Biochemist: The target is the Mu-like prophage FluMu N-terminal domain-containing protein from Thalassospira.

Target sequence: MKSQMIIAGLIRRSGTSKKTGNQYDFWTATVLNKPIIQGVTAAAHGFDASEMSCDPAVAMTLRDSKFPVTCDAQLRLDRDNKAIIEVATPTTQKAVAA

Starting nanobody binder, numbered sequentially along the chain: QVQLQESGGGLVEAGGSLRLSCLGSGLTLSNYLMGWFRQAPGKEREFVASIDSYDGSTNYADSVKGRFTISRDNAKNTVYLQMSSLKPEDTAVYYCAGFNFNGNNVWGQGTQVTVSS

Structure prediction before any mutation:
Amino acid sequence: MKSQMIIAGLIRRSGTSKKTGNQYDFWTATVLNKPIIQGVTAAAHGFDASEMSCDPAVAMTLRDSKFPVTCDAQLRLDRDNKAIIEVATPTTQKAVAA
Amino acid sequence: QVQLQESGGGLVEAGGSLRLSCLGSGLTLSNYLMGWFRQAPGKEREFVASIDSYDGSTNYADSVKGRFTISRDNAKNTVYLQMSSLKPEDTAVYYCAGFNFNGNNVWGQGTQVTVSS
Repeated sequence: MKSQMIIAGLIRRSGTSKKTGNQYDFWTATVLNKPIIQGVTAAAHGFDASEMSCDPAVAMTLRDSKFPVTCDAQLRLDRDNKAIIEVATPTTQKAVAA
Repeated sequence: QVQLQESGGGLVEAGGSLRLSCLGSGLTLSNYLMGWFRQAPGKEREFVASIDSYDGSTNYADSVKGRFTISRDNAKNTVYLQMSSLKPEDTAVYYCAGFNFNGNNVWGQGTQVTVSS
């Protein structure tokens, strides 16, 4: 599954859960989207921002990029059917045809 | 209430055609990355086709390229999957899904497609 997206940043979270003792280490991408006026969202200006899980290779590929960066992203589903960024490649700006 | 409702599934002979429909309620489908997924018994849910909200670009799983076409009718708030040259391997429950990446992924309940040999 592929989508174009704007990635504004990458954050790694790592540690040990105080409750379970389980170790965690994962990356998230901040994705900028067109705001959707729906439900309790009555008005919006600019971008909406969300966090998506991503594979570590995405974070390594983009770590020295100038953010925000527009990408062609390859996505997969996790076992809860949530989208994860598998690969992200910076795009060249397309020329607008007439 | 936000919902996706699939329709158009059924029994079809191999080599036949079906068109699946996905109607959106309480959401505007053109704001979502819309996709079709399928799940056969005992298998994981797999990607079939998607249509991007950004520029309307489409993408397909290799197993369906050249046989299936995803499309969107914004006036009807509906996404379609035109299936042609159907094979027994295409037998599955087909799910419509919408992704806005703001934690609000929406899934339909599925429609059964059965392709007889």

Structural biologist: All structures and binding changes here are computed predictions, not measurements.

Biochemist: The first trial changes the binder's Leu27 to Phe, Ser50 to Leu and Phe101 to Met. Does it retain less predicted affinity than the starting design, our reference?

Structural biologist: Yes, less, and it cannot be placed reliably. Leu27 and Ser50 only graze the target, but Phe101 in CDR3 lies against the target's Met5, Met52 and Leu75. Flexible methionine may fill that hydrophobic patch less well, though the effects cannot be separated.

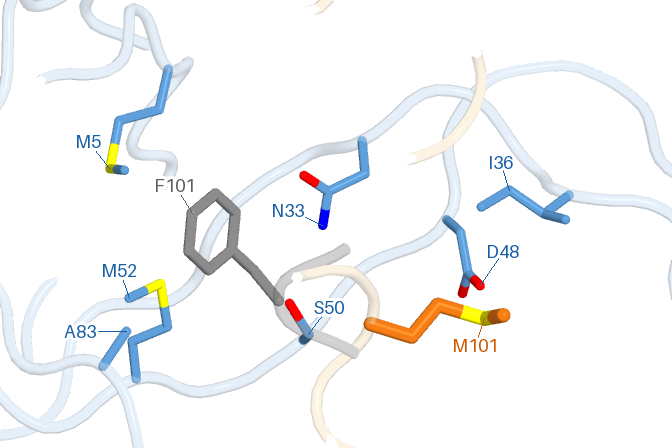
Phe101 to Met on the reference pose near target Met5 and Met52, with the old side chain gray, the new orange and target residues blue. Only one of the repeated predictions is pictured each time, with dashes for its possible hydrogen bonds; the text goes by what most predictions agree on, which may be fewer bonds.

Biochemist: Do Tyr32 to Asp and Asp52 to Gly strengthen binding?

Structural biologist: No, predicted binding gets much weaker, with no dependable pose. In the reference, Tyr32 in CDR1 touches target Ile36 and hydrogen-bonds to Gln38, while Asp52 in CDR2 bonds to target Ser3 and the Gln4 backbone. Both replacements probably forfeit contacts.

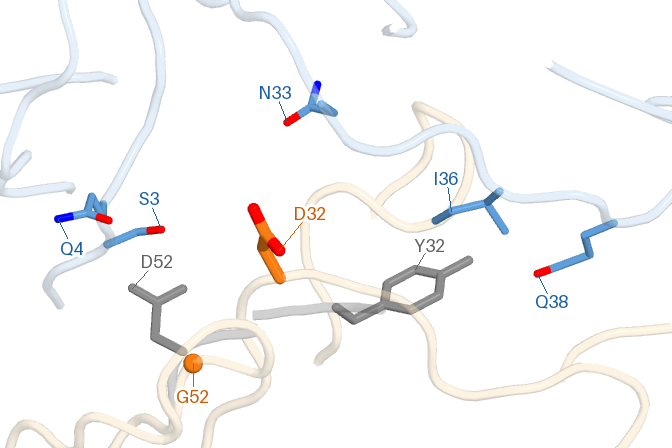
Tyr32 to Asp and Asp52 to Gly on the reference pose, near target Ser3, Gln4, Ile36 and Gln38.

Biochemist: Say we engineer in Leu33 to His and Asn102 to Tyr. Gain, loss or no real change?

Structural biologist: A large predicted loss, and the pose is uncertain. Leu33 in CDR1 rests on target Met1 and Ser3, where polar histidine may fit poorly. Tyrosine could also disrupt Asn102's hydrogen bond to target Asp48.

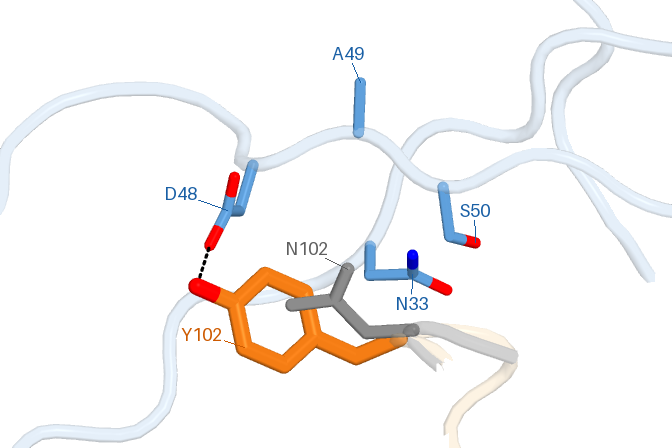
Asn102 to Tyr near target Asp48 and Ser50.

Biochemist: With Leu27 to Pro, Ser50 to Thr and Tyr54 to Asn, is the binder expected to keep, gain or lose binding?

Structural biologist: Likely to lose it. Tyr54 in CDR2 leans on target Gln4, and proline may constrain CDR1, but without a trustworthy pose the cause is unclear.

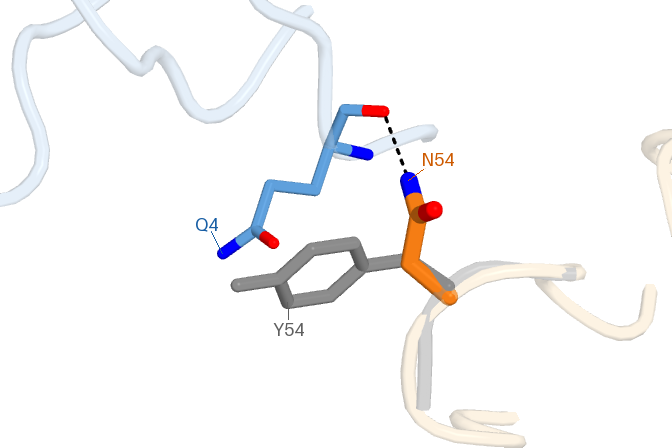
Tyr54 to Asn beside target Gln4.

Biochemist: Does a variant with Tyr54 to Asn, Asn59 to His and Phe99 to Leu retain less affinity?

Structural biologist: Yes, far less is predicted, with no reliable placement. Asn59 in CDR2 meets target Lys2, and Phe99 in CDR3 covers target Met1, Leu77 and Ala83. Leucine offers that nonpolar surface less area, which may contribute.

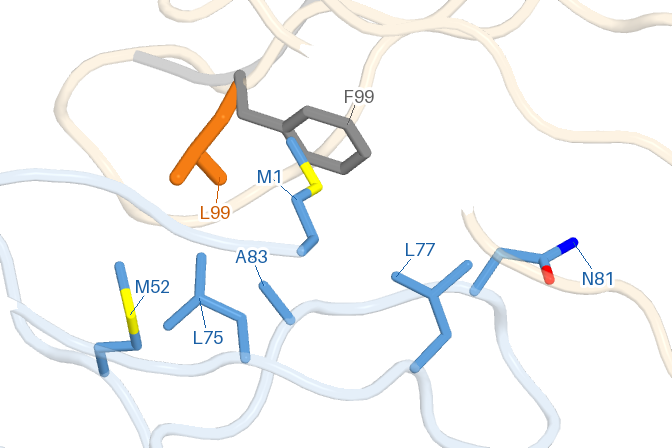
Phe99 to Leu near target Met1, Leu77 and Ala83.

Biochemist: Do Asp52 to Asn, Tyr54 to Met and Asn59 to Phe strengthen binding?

Structural biologist: No, modelled binding falls sharply and the pose is unresolved. All three positions face the target's Lys2 to Gln4 strand, so its polar contacts may be disturbed.

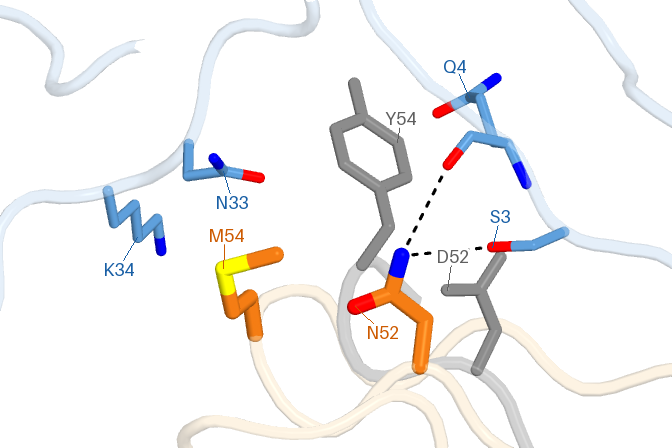
Asp52 to Asn and Tyr54 to Met near target Ser3 and Gln4.

Biochemist: Suppose we make Tyr54 to Arg, Asp55 to Asn and Asn100 to Tyr. Gain, loss or no real change?

Structural biologist: A predicted gain, and this becomes the reference. Asn100 in CDR3 touched only target Ile36. The longer tyrosine also reaches target Asn33 and Asp48, with hydrogen bonds to both and to the Lys34 backbone. Arg54 bonds to target Ser3 and the Gln4 backbone, while Asn55 makes no lasting contact. The wider polar network plausibly helps.

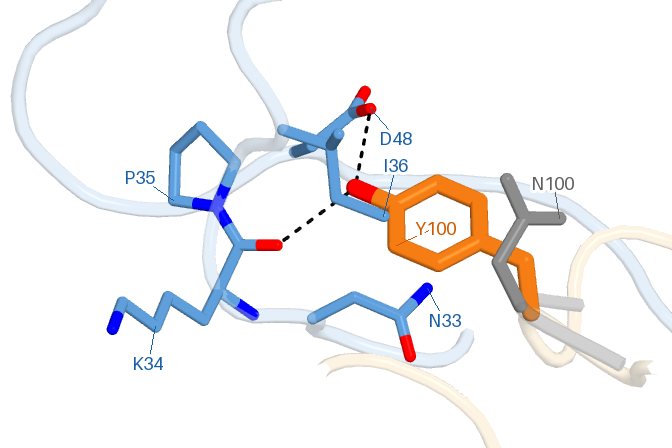
Asn100 to Tyr among target Asn33, Lys34, Ile36 and Asp48.

Biochemist: Should Leu33 to Ile, Arg54 to Phe and Asn102 to Arg keep, gain or lose binding?

Structural biologist: Binding is expected to drop. Arg102 forms a salt bridge with target Asp48, but the pose shifts. Ile33 misses target Met1, Phe54 trades hydrogen bonds for packing along target Gln4 to Ile6, and Tyr100 leaves target Lys34 and Ile36. The salt bridge apparently cannot compensate.

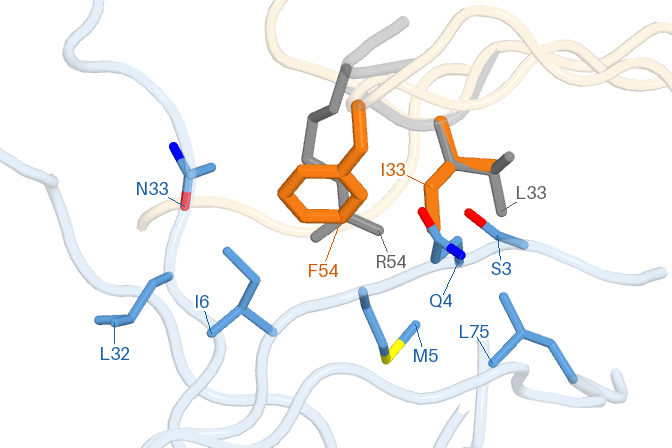
Arg54 to Phe and Leu33 to Ile, with the old binder laid onto the new pose, near target Ser3 to Ile6.

Biochemist: Do Gly26 to Phe, Leu33 to Tyr and Ser50 to Gln leave less affinity?

Structural biologist: Yes, less is predicted. Gln50 bonds to the backbone of target Lys2, but positions 33 and 50 both lose target Met1. Position 26 in CDR1 loses its backbone bond to target Gln38, and Asn31 and Tyr100 come off target Ile36. Uncovering those hydrophobic side chains may be the cost.

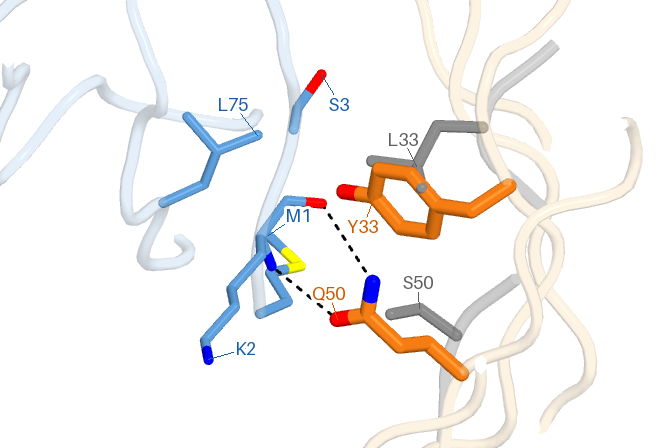
Leu33 to Tyr and Ser50 to Gln near target Met1, Lys2 and Ser3.

Biochemist: Do Arg54 to Phe, Asn102 to Thr and Asn105 to Thr strengthen binding?

Structural biologist: No, computed binding weakens. Phe54 finds no stable partner, Thr102 remains marginal, and Thr105 in CDR3 lacks asparagine's bond to the backbone of target Asn81. Tyr100 and Phe101 also lose hydrogen bonds, suggesting a looser CDR3.

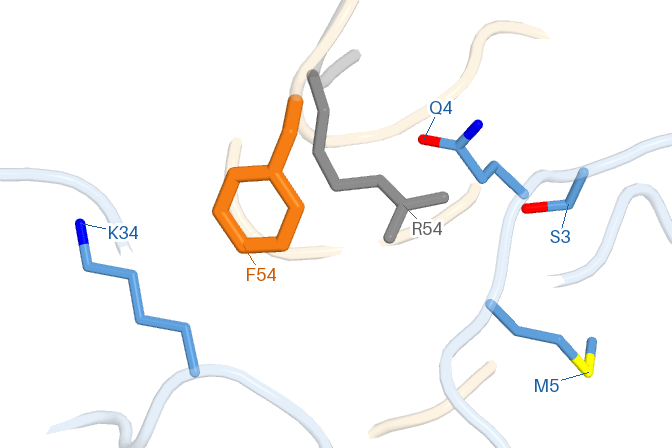
Arg54 to Phe near target Ser3 and Gln4.

Biochemist: Say we introduce Asp52 to Asn, Phe99 to Gln and Phe101 to Val. Gain, loss or no real change?

Structural biologist: A large predicted loss, with no credible pose. The two rings cover target Met1, Met5, Met52, Leu75 and Leu77. Polar glutamine and small valine are probably poor substitutes there.

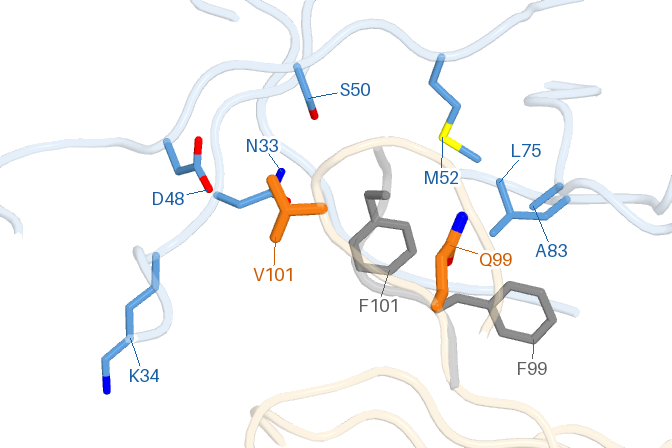
Phe101 to Val and Phe99 to Gln on the reference pose, near target Met52, Leu75 and Ala83.

Biochemist: Are Asp52 to Gly, Ser53 to Trp and Arg54 to Asn expected to keep, gain or lose binding?

Structural biologist: Likely to gain, and all three carry into the reference. Ser53 in CDR2 had no steady partner. Trp53 lays its broad ring against target Met5, Met52 and Leu75, and its backbone bonds to target Ser3, while positions 52 and 54 give up their hydrogen bonds. Phe101 moves over to target Val31 and Asn33, and Gly103 pairs backbones with target Ala83. The extra hydrophobic coverage probably helps. Gly52 and Asn54 each appeared in losing trials, so context may matter.

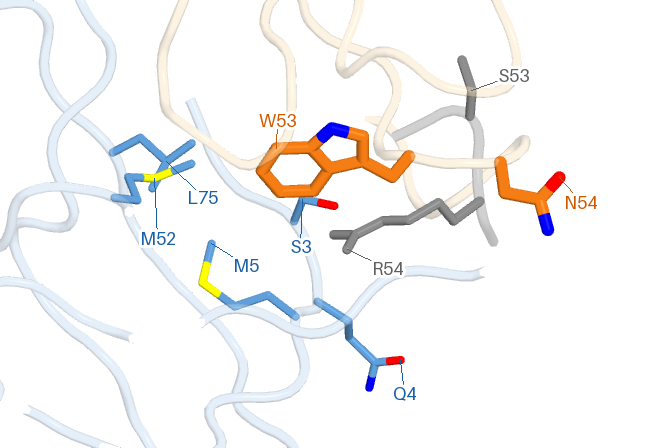
Ser53 to Trp and Arg54 to Asn, with the old binder laid onto the new pose, near target Ser3, Met5, Met52 and Leu75.

Biochemist: Does a variant with Phe101 to Ile, Gly103 to Phe and Asn104 to Asp retain less affinity?

Structural biologist: Yes, far less is predicted, and its placement is doubtful. Phe101's ring is gone, a bulky Phe103 could obstruct the backbone pairing with target Ala83, and Asn104's bond to target Lys82 may change.

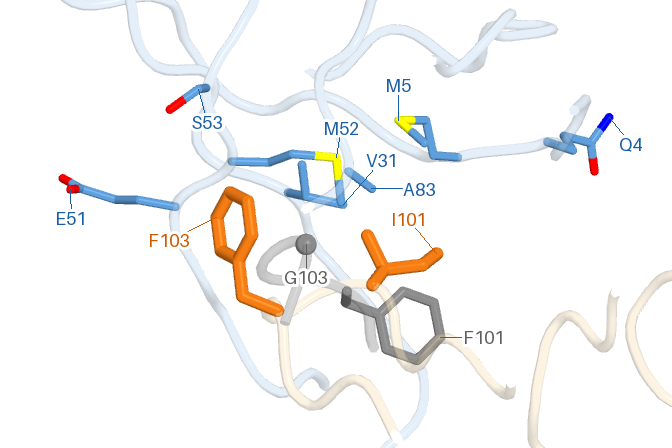
Phe101 to Ile and Gly103 to Phe near target Val31, Met52 and Ala83.

Biochemist: Do Phe99 to Tyr and Phe101 to Leu strengthen binding?

Structural biologist: No, predicted binding gets much weaker and the pose shifts. Leu101 keeps target Val31 and Asn33, but Tyr99 leaves target Met1 and Leu77 for Met52, Asn81 and Lys82. Framework Phe47 also loses target Met1, and Trp53 loses target Met52 and its bond to Ser3, despite a new salt bridge from binder Glu44 to target Arg79. The added hydroxyl may not suit the nonpolar site.

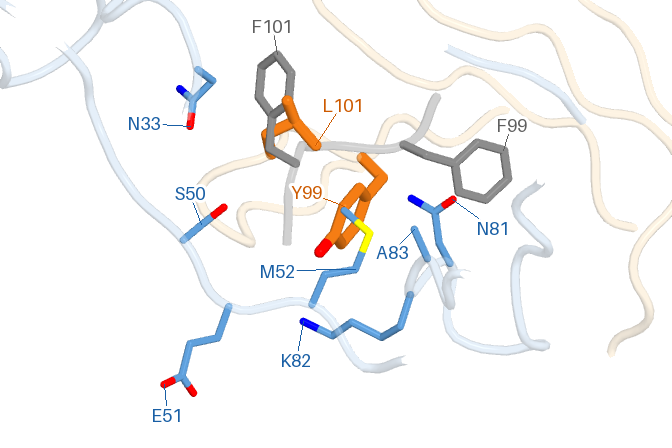
Phe99 to Tyr and Phe101 to Leu near target Asn33, Met52, Asn81 and Lys82.

Biochemist: Suppose we make Ser50 to Gly and Asn105 to Ser. Gain, loss or no real change?

Structural biologist: A large predicted gain, giving a new reference. Ser50 only brushed target Met1 and Lys2, and glycine makes no steady contact. Ser105 keeps the bond to the backbone of target Asn81 but drops the one to Asp80, and Phe99 loses target Ala83. The contacts do not explain the gain; smaller residues might relieve crowding.

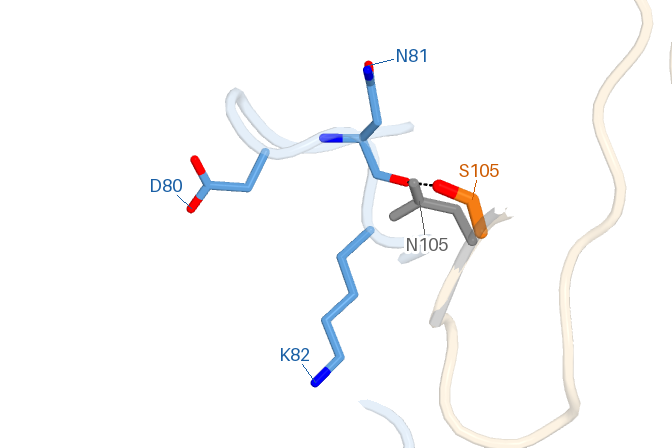
Asn105 to Ser beside target Asp80, Asn81 and Lys82.

Biochemist: With Leu33 to Asn, Asn55 to Gly and Phe99 to Ser, should binding hold, rise or fall?

Structural biologist: It is expected to fall steeply, with no dependable pose. Asn55 is peripheral, but Leu33 and Phe99 both cover target Met1, which small polar residues would probably leave exposed.

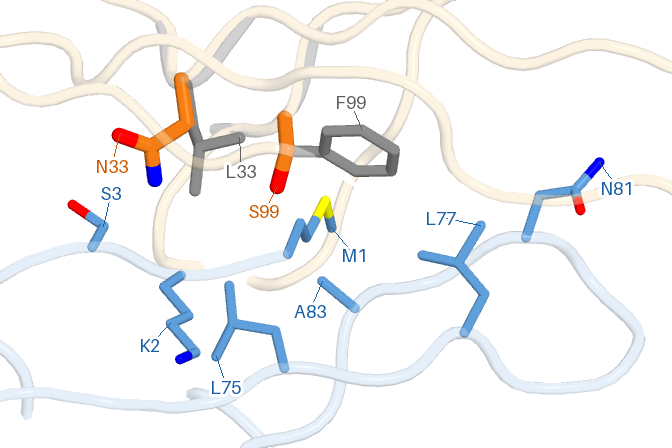
Leu33 to Asn and Phe99 to Ser on the reference pose, near target Met1, Ser3 and Leu77.

Biochemist: Do Asn54 to Gln, Phe99 to Leu and Tyr100 to His leave less affinity?

Structural biologist: Yes, less is predicted. Leu99 still reaches target Met1 and Leu77, and Gln54 bonds to target Asn33. But His100 only skims target Ile36, and Trp53 loses target Leu75 and its bond to Ser3, which may outweigh the new contacts.

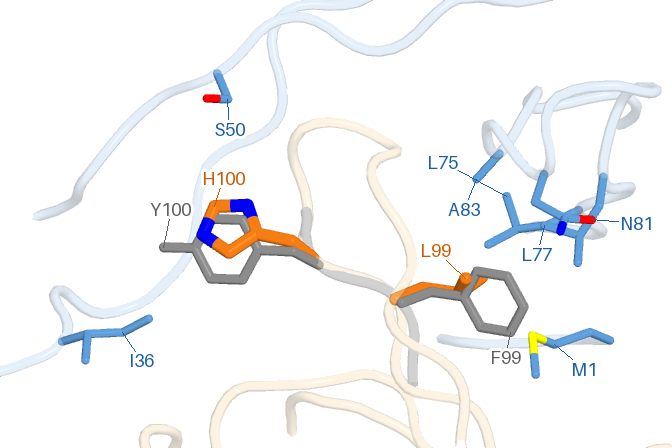
Phe99 to Leu and Tyr100 to His near target Met1, Ile36 and Leu77.

Biochemist: Do Asn55 to Thr, Asn59 to His and Phe99 to Met strengthen binding?

Structural biologist: No, modelled binding weakens. Thr55 stays marginal and Met99 keeps target Met1 and Leu77. His59, however, loses asparagine's contact with target Met1 and its bond to the Lys2 backbone, a possible cause.

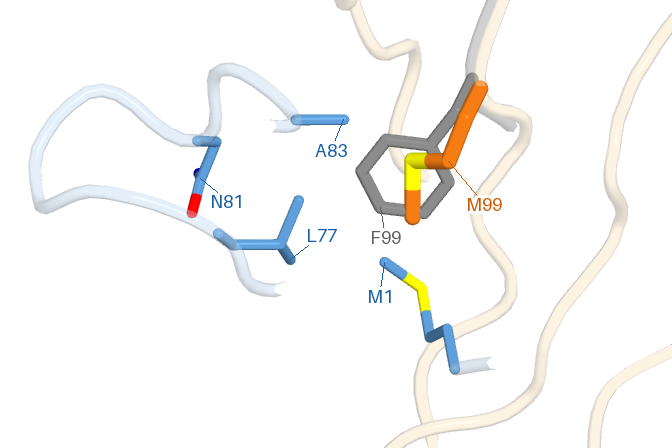
Phe99 to Met near target Met1 and Leu77.

Biochemist: Which design is best overall?

Structural biologist: The one carrying Ser50 to Gly, Asp52 to Gly, Ser53 to Trp, Tyr54 to Asn, Asp55 to Asn, Asn100 to Tyr and Asn105 to Ser. It is predicted to bind far better than the start, with a confidently modelled interface.

Its sequence: QVQLQESGGGLVEAGGSLRLSCLGSGLTLSNYLMGWFRQAPGKEREFVAGIGWNNGSTNYADSVKGRFTISRDNAKNTVYLQMSSLKPEDTAVYYCAGFYFNGNSVWGQGTQVTVSS

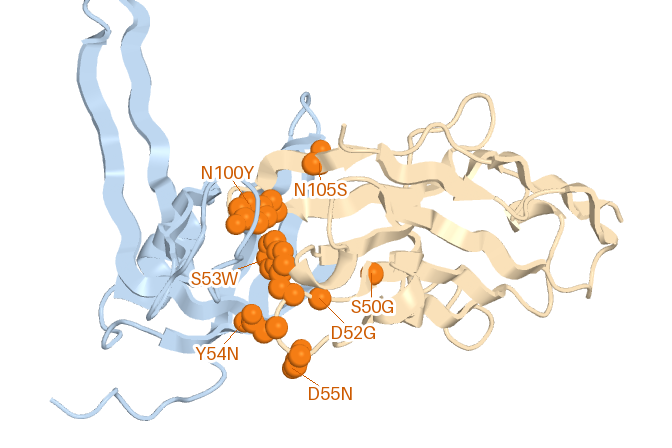
The final complex, with the target pale blue, the binder pale orange and side chains that differ from the start as orange spheres.

Biochemist: What does this target want from a binder?

Structural biologist: The predictions favor hydrophobic coverage of its strands. Trp53 covers target Met5, Met52 and Leu75, while Leu33, Phe47, Phe99 and Trp107 share target Met1 and Leu77. Phe101 lies on target Val31 and Tyr100 on target Ile36. Around these, they favor compact residues making hydrogen bonds: Asn59 to target Lys2, and Gly103, Asn104 and Ser105 to the target's Asn81 to Ala83 stretch. Glycine is favored at 50 and 52 in this setting.

They disfavor replacing Leu33, Phe99 or Phe101, even with similar residues, enlarging position 50, or trading hydrophobic packing for a salt bridge. Every trial combines replacements, so these preferences remain inferences.